The target is an M67 family peptidase from Bacillaceae. Its binding site spans helices, strands and loops, with a hydrophobic patch bordered by charged side chains.

Target sequence: MDQNKKKQVCFLWKEAYDEMIRHCLQASPLEACGLLSGKGSSCEKVWRMINVEKSELSFAMDLGEMDRTFAAMKLADHKFTGIYHSHPTALPIPSDEDIRHSIYPHAFYFIISLKEPKPQVACYLIDQLEAAEVEIVIL

The starting design is a helical minibinder of 65 residues: VGEEALRRKLREQLPYFGDDAEEMAEVAEEIAERLFGDVKDEEKARRRYSQALMLLTLYYLQRRR

All structures and binding outcomes described here come from computational prediction, not from measurement. Each step changes the binder and compares the variant with the reference, the best design so far.

## Step 1: Position 50

What does Ser50→Arg do in the binder's third helix, where serine only grazes target Glu53 and Ala60? Predicted affinity rises, and the change is kept. Arginine forms a salt bridge with Glu53, so its reach and positive charge probably explain the gain.

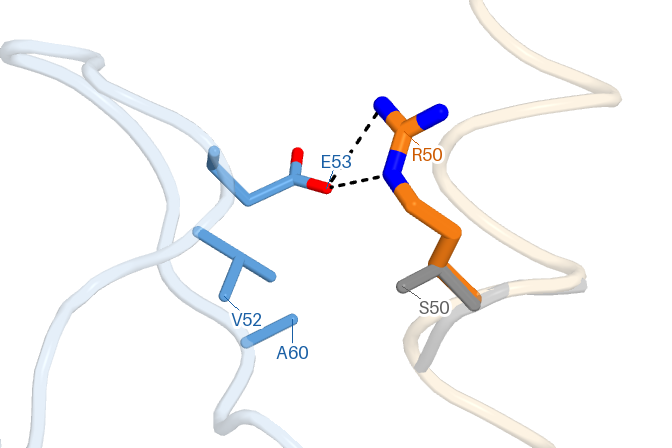
Ser50→Arg beside target Val52, Glu53 and Ala60, with the old side chain gray, the new one orange and target residues blue. These views use one predicted model apiece and draw its polar contacts as dashes; a bond that most other predictions lack is treated as absent in the text.

## Step 2: Position 31

Binder Ile31, in the second helix, rests against target Ile103; how does Ile31→Arg fare? The calculation strongly disfavors it, and isoleucine stays. No reliable bound arrangement emerges, possibly because a long, charged side chain suits this hydrophobic contact poorly.

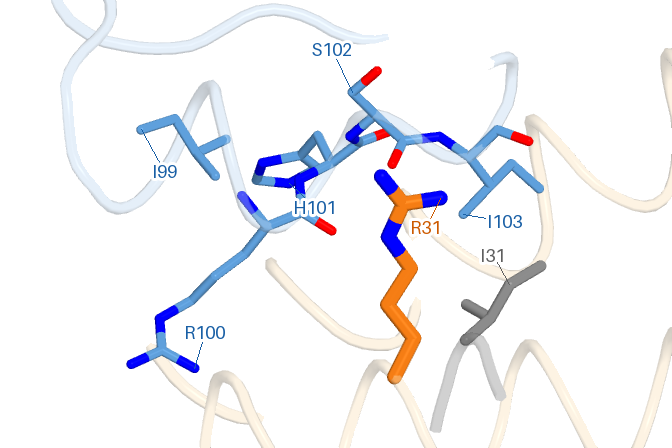
Ile31→Arg, overlaid on the reference pose, with target residues Ile99 through Ile103.

## Step 3: Position 62

What follows from Gln62→Ile, where glutamine lies against target Phe70 and Phe80? The change is predicted to stabilize the complex and joins the reference. Isoleucine retains both contacts and adds target Tyr104, although binder Leu58 loses Phe80. A nonpolar side chain plausibly fits these aromatic rings better than an amide.

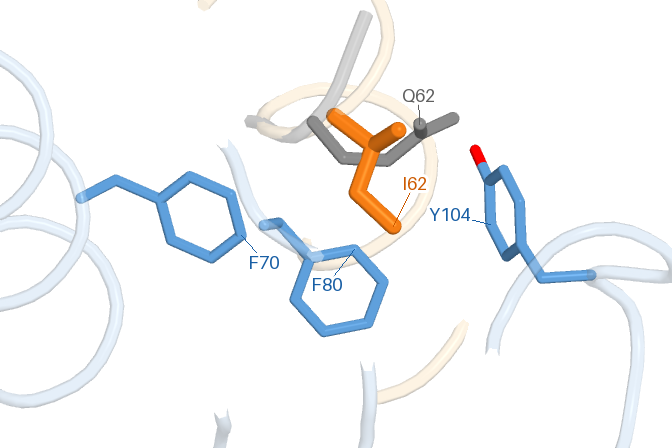
Gln62→Ile among target Phe70, Phe80 and Tyr104.

## Step 4: Position 35

Binder Leu35 touches target His101; what happens with Leu35→Phe? The variant is less likely to bind, by the model, and is set aside. Phenylalanine meets target Arg100 instead, while binder Leu58 regains target Phe80. The rigid ring may not fit where leucine sits.

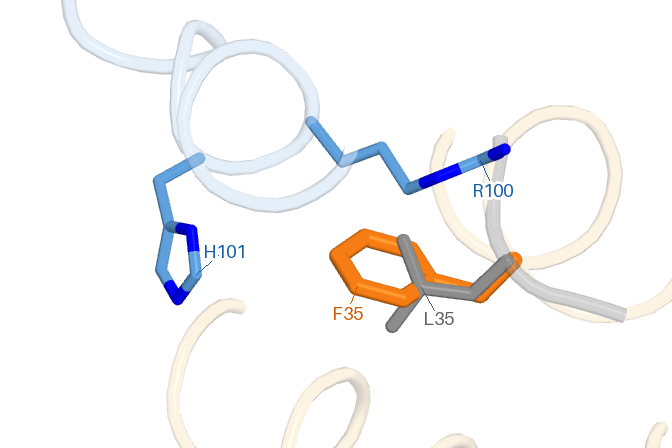
Leu35→Phe near target Arg100 and His101.

## Step 5: Position 34

Binder Arg34 contacts target Arg100 and Ile103 and hydrogen-bonds to the backbone of Ser102. How does Arg34→Lys compare? Predicted affinity falls, so arginine remains. Lysine touches only target Leu129, and among other shifts binder Leu35 trades target His101 for Arg100. Positive charge alone apparently cannot replace arginine's broad, hydrogen-bonding tip.

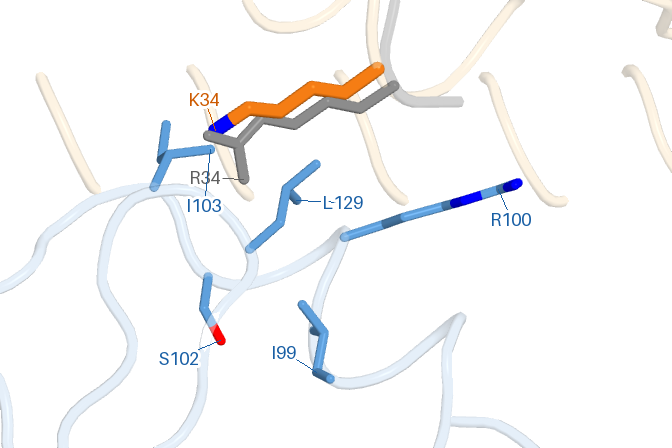
Arg34→Lys with target Arg100, Ser102, Ile103 and Leu129.

## Step 6: Position 48

What comes of Arg48→Trp, given that this arginine sits near the similarly charged target Arg100? The change is predicted to destabilize the complex and is dropped. Tryptophan only brushes Arg100, and binder Gln51 gains a hydrogen bond to target Glu97. These contacts do not explain the loss.

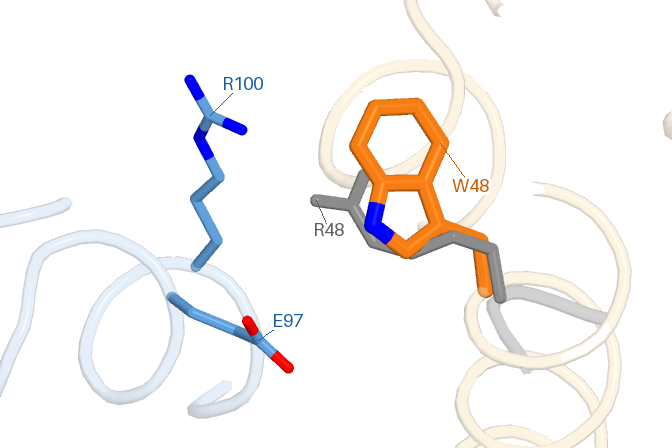
Arg48→Trp near target Glu97 and Arg100.

## Step 7: Position 34

How does Arg34→Tyr affect the spot where arginine engages target Arg100, Ser102 and Ile103? The calculation disfavors it, and the reference stands. Tyrosine lies against target Ile103 and Leu129 and makes a backbone hydrogen bond with Arg100. The bond to Ser102 disappears, as does the contact of binder Leu35 with target His101. Lysine shares both losses, which suggests that they matter.

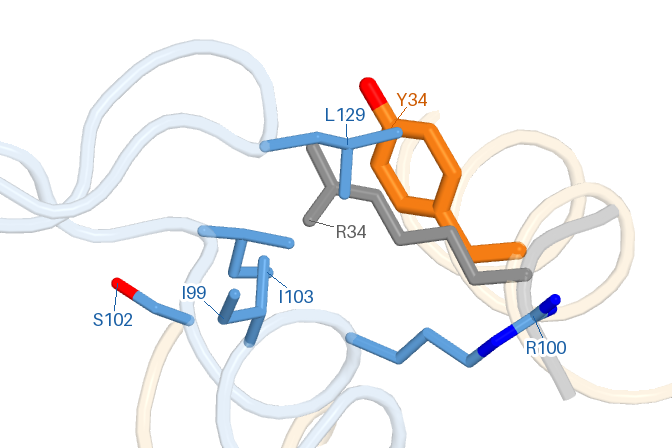
Arg34→Tyr with target Arg100, Ser102, Ile103 and Leu129.

## Step 8: Position 51

Binder Gln51 both touches and hydrogen-bonds to target His101; what does Gln51→Met do? Predicted affinity falls, and glutamine is retained. Methionine still touches His101, but the hydrogen bond is gone. A polar amide seems more useful here than a nonpolar chain of similar size.

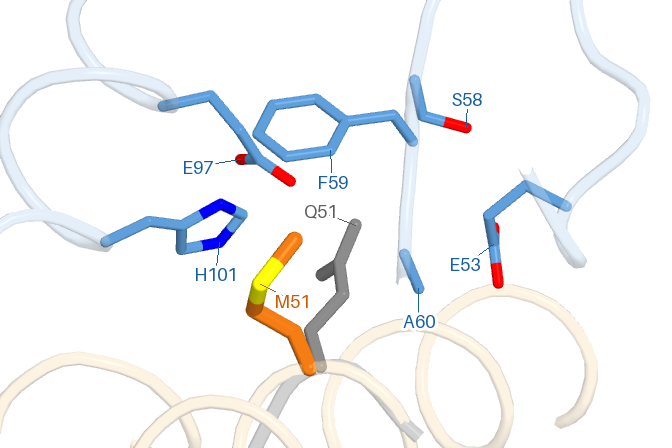
Gln51→Met amid target residues including Phe59, Glu97 and His101.

## Step 9: Position 50

What is the effect of Arg50→Gln, where arginine forms a salt bridge with target Glu53? By the model, this variant is less likely to bind, so arginine stays. Glutamine finds no lasting partner, and binder Arg47 also loses contact with Glu53. Together with the serine comparison, this points to the value of the charge pair.

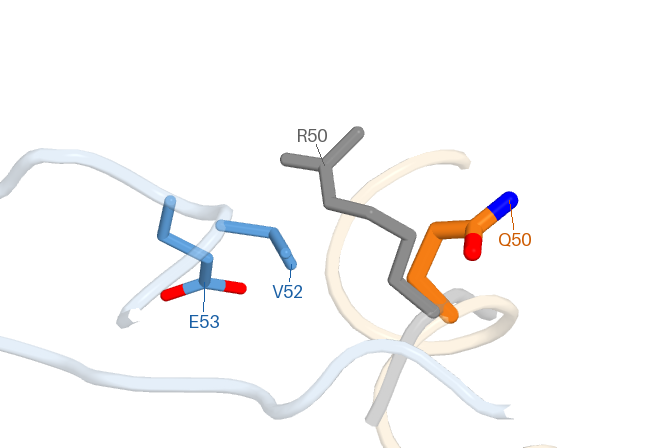
Arg50→Gln beside target Val52 and Glu53.

## Step 10: Position 47

Binder Arg47 leans on target Glu53; how does Arg47→His turn out? It is disfavored by the calculation and left out. Histidine keeps that contact and hydrogen-bonds to target Glu53 and Glu97, while binder Gln51 also bonds to Glu97. The extra bonds may fail to compensate for replacing a positive side chain with a mostly neutral one near these acids.

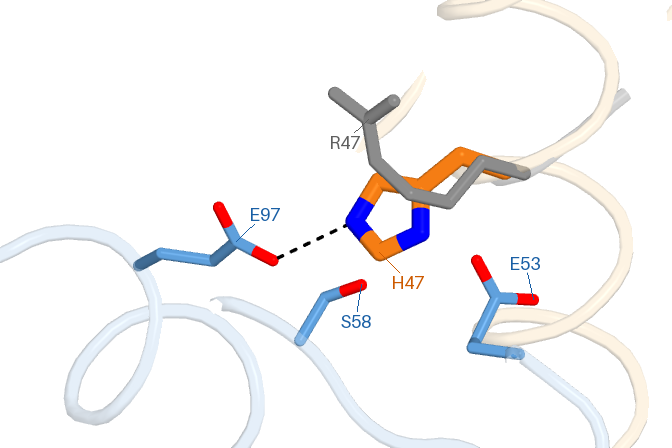
Arg47→His with target Glu53, Ser58 and Glu97.

## Step 11: Position 63

What happens with Arg63→Lys, where arginine has no persistent target contact? Predicted affinity is essentially unchanged, and the reference is retained. Lysine likewise finds no partner, though binder Arg65 gains a hydrogen bond to the backbone of target Phe70. Swapping like charges outside the contact surface probably matters little.

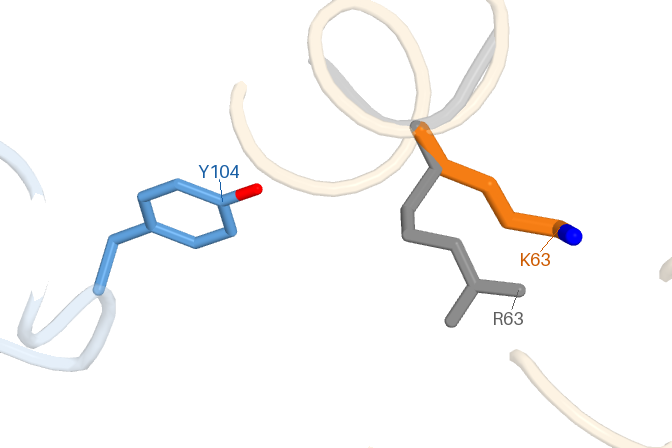
Arg63→Lys shown with target Tyr104.

## Step 12: Position 59

Binder Tyr59 sits against target Ile103 and Tyr104, with a backbone hydrogen bond to the latter. What does Tyr59→Leu bring? It is predicted to destabilize the complex and is not kept. Leucine holds only Ile103, and among other rearrangements binder Ile62 loses target Tyr104. That indirect loss may contribute, although binder Leu55 picks up contact with the same residue.

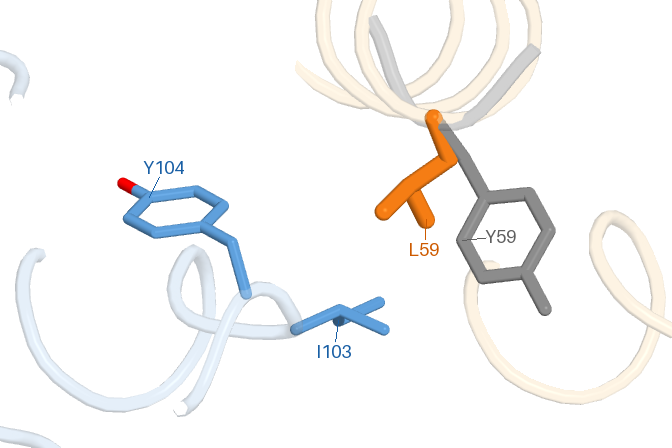
Tyr59→Leu beside target Ile103 and Tyr104.

## Step 13: Position 59

How does Tyr59→Val compare, starting from the same contacts with target Ile103 and Tyr104? The model finds binding about equally likely, and tyrosine stays. Valine also touches only Ile103, but leaves neighboring contacts intact. Tyrosine's own hold on Tyr104 thus appears dispensable, and leucine's penalty may come from disturbing its neighbors.

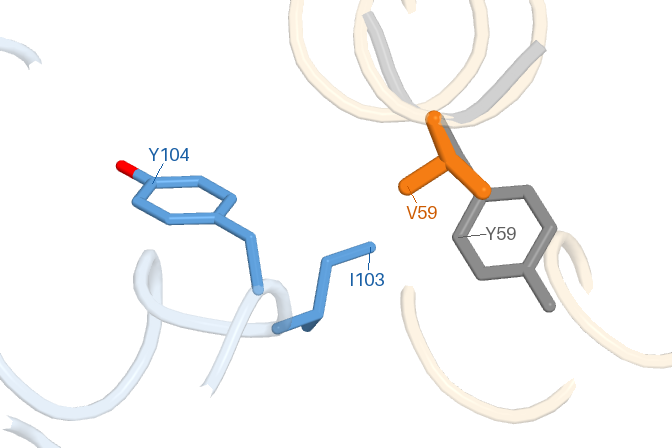
Tyr59→Val beside target Ile103 and Tyr104.

## Step 14: Position 53

Binder Leu53 meets target Leu63; what results from Leu53→Phe? Predicted affinity falls, so leucine remains. The ring reaches no partner beyond Leu63, and binder Arg65 loses contact with target Phe70. The added bulk may shift how the helix sits.

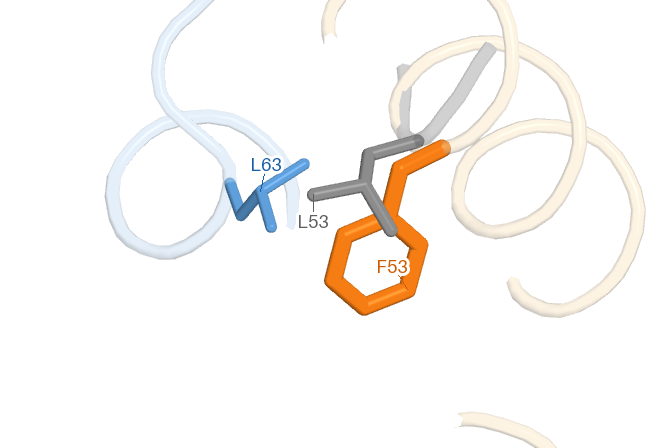
Leu53→Phe next to target Leu63.

## Step 15: Position 65

At the binder's C terminus, Arg65 forms a salt bridge with target Asp67 and touches Phe70. What does Arg65→Gln do? Predicted affinity rises sharply, and this variant becomes the reference. Glutamine nestles against target Phe70, Lys79 and Phe80 and hydrogen-bonds to the Phe80 backbone, while binder Leu55 gains packing against target Tyr104. Fastening the binder's end to a target strand is probably worth more than the lost salt bridge.

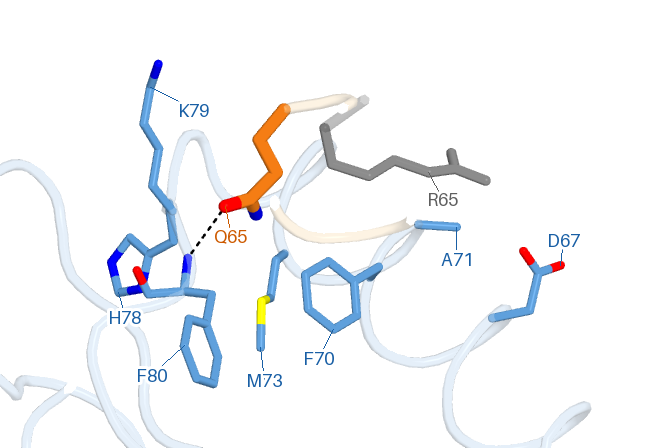
Arg65→Gln with target residues including Asp67, Phe70, Lys79 and Phe80.

## Step 16: Position 61

What follows from Leu61→Phe, where leucine rests on target Met66 and Phe70? The calculation disfavors the change, and it is discarded. Phenylalanine keeps both partners and adds target Asp67, while binder Leu58 reaches target Leu35. A bulky ring beside a carboxylate may be a poor match despite the added contact.

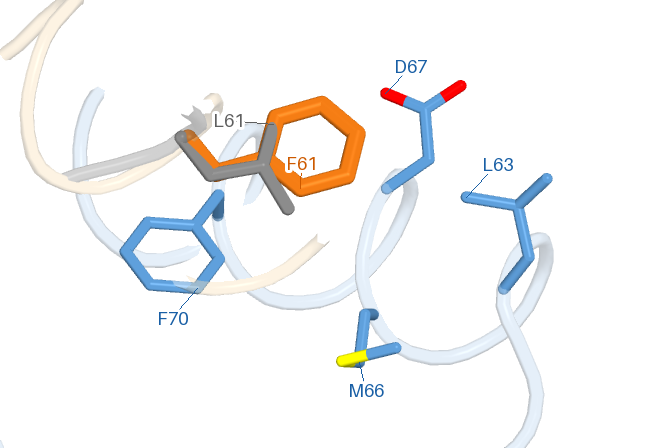
Leu61→Phe among target Leu63, Met66, Asp67 and Phe70.

## Step 17: Positions 16 and 55

Binder Tyr16, in the first helix, has no lasting target contact, while binder Leu55 touches target His101 and Tyr104 and makes a backbone hydrogen bond with Tyr104. How does Tyr16→Arg + Leu55→Ala fare? The pair is predicted to stabilize the complex, and both changes are kept.

The new arginine just reaches target Leu63 and Asp67, and the alanine skims target His101 and Ile103. Binder Arg47 moves from target Glu53 to Ser58 and Glu97, and binder Gln51 lets go of target His101. A smaller side chain may let the helix settle differently, or arginine may offer attraction to Asp67, but neither change is tested alone.

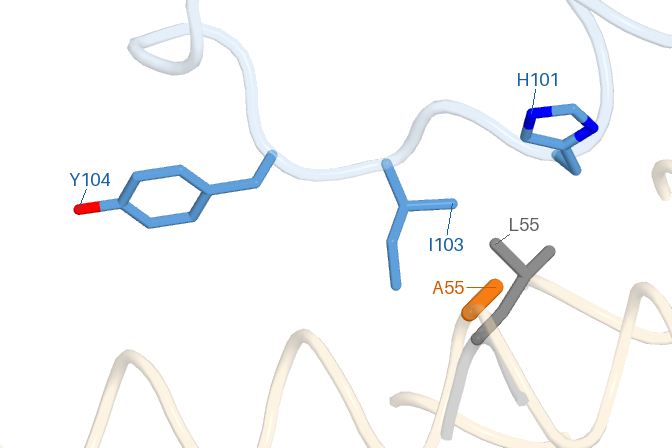
Leu55→Ala with target His101, Ile103 and Tyr104.

## The resulting design

The best design carries Tyr16→Arg + Ser50→Arg + Leu55→Ala + Gln62→Ile + Arg65→Gln. By the model, it is far more likely to bind than the start, and its interface is predicted with confidence.

Its sequence: VGEEALRRKLREQLPRFGDDAEEMAEVAEEIAERLFGDVKDEEKARRRYRQALMALTLYYLIRRQ

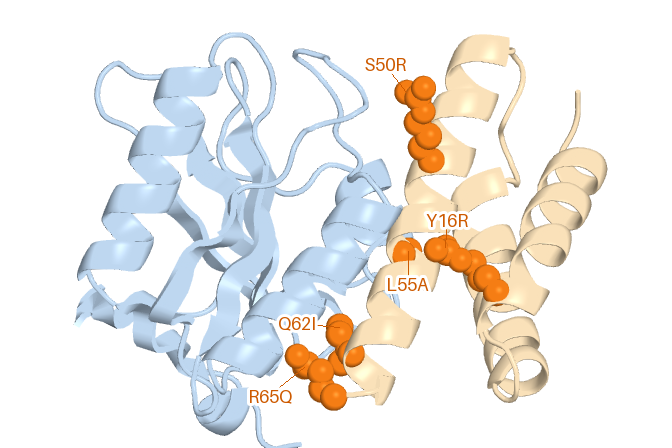
The whole complex, with the target pale blue, the binder pale orange and side chains that differ from the start as orange spheres.

## What this target wants

The predictions favor a nonpolar face on the binder's third helix. Binder Leu53, Met54, Thr57, Leu58, Leu61 and Ile62 cover the patch around target Leu63, Met66, Phe70 and Phe80, with isoleucine preferred over glutamine at 62. From the second helix, binder Ile31 covers target Ile103, and binder Leu35 meets target Arg100 and His101.

Around this core, the predictions favor specific polar partners. Binder Arg34 and Gln65 hydrogen-bond to the target backbone at Ser102 and Phe80, respectively. Binder Arg50 pairs with target Glu53, while binder Arg47, Arg48 and Gln51 engage target Glu97, and binder Asp38 pairs with target Arg100.

The binder tolerates lysine at 63 and valine at 59, while alanine at 55 is supported only alongside arginine at 16. The calculations argue most strongly against arginine at 31. They also disfavor phenylalanine at 35, 53 or 61, leucine at 59, methionine at 51, and the tested replacements for arginine at 34, 47, 48 and 50.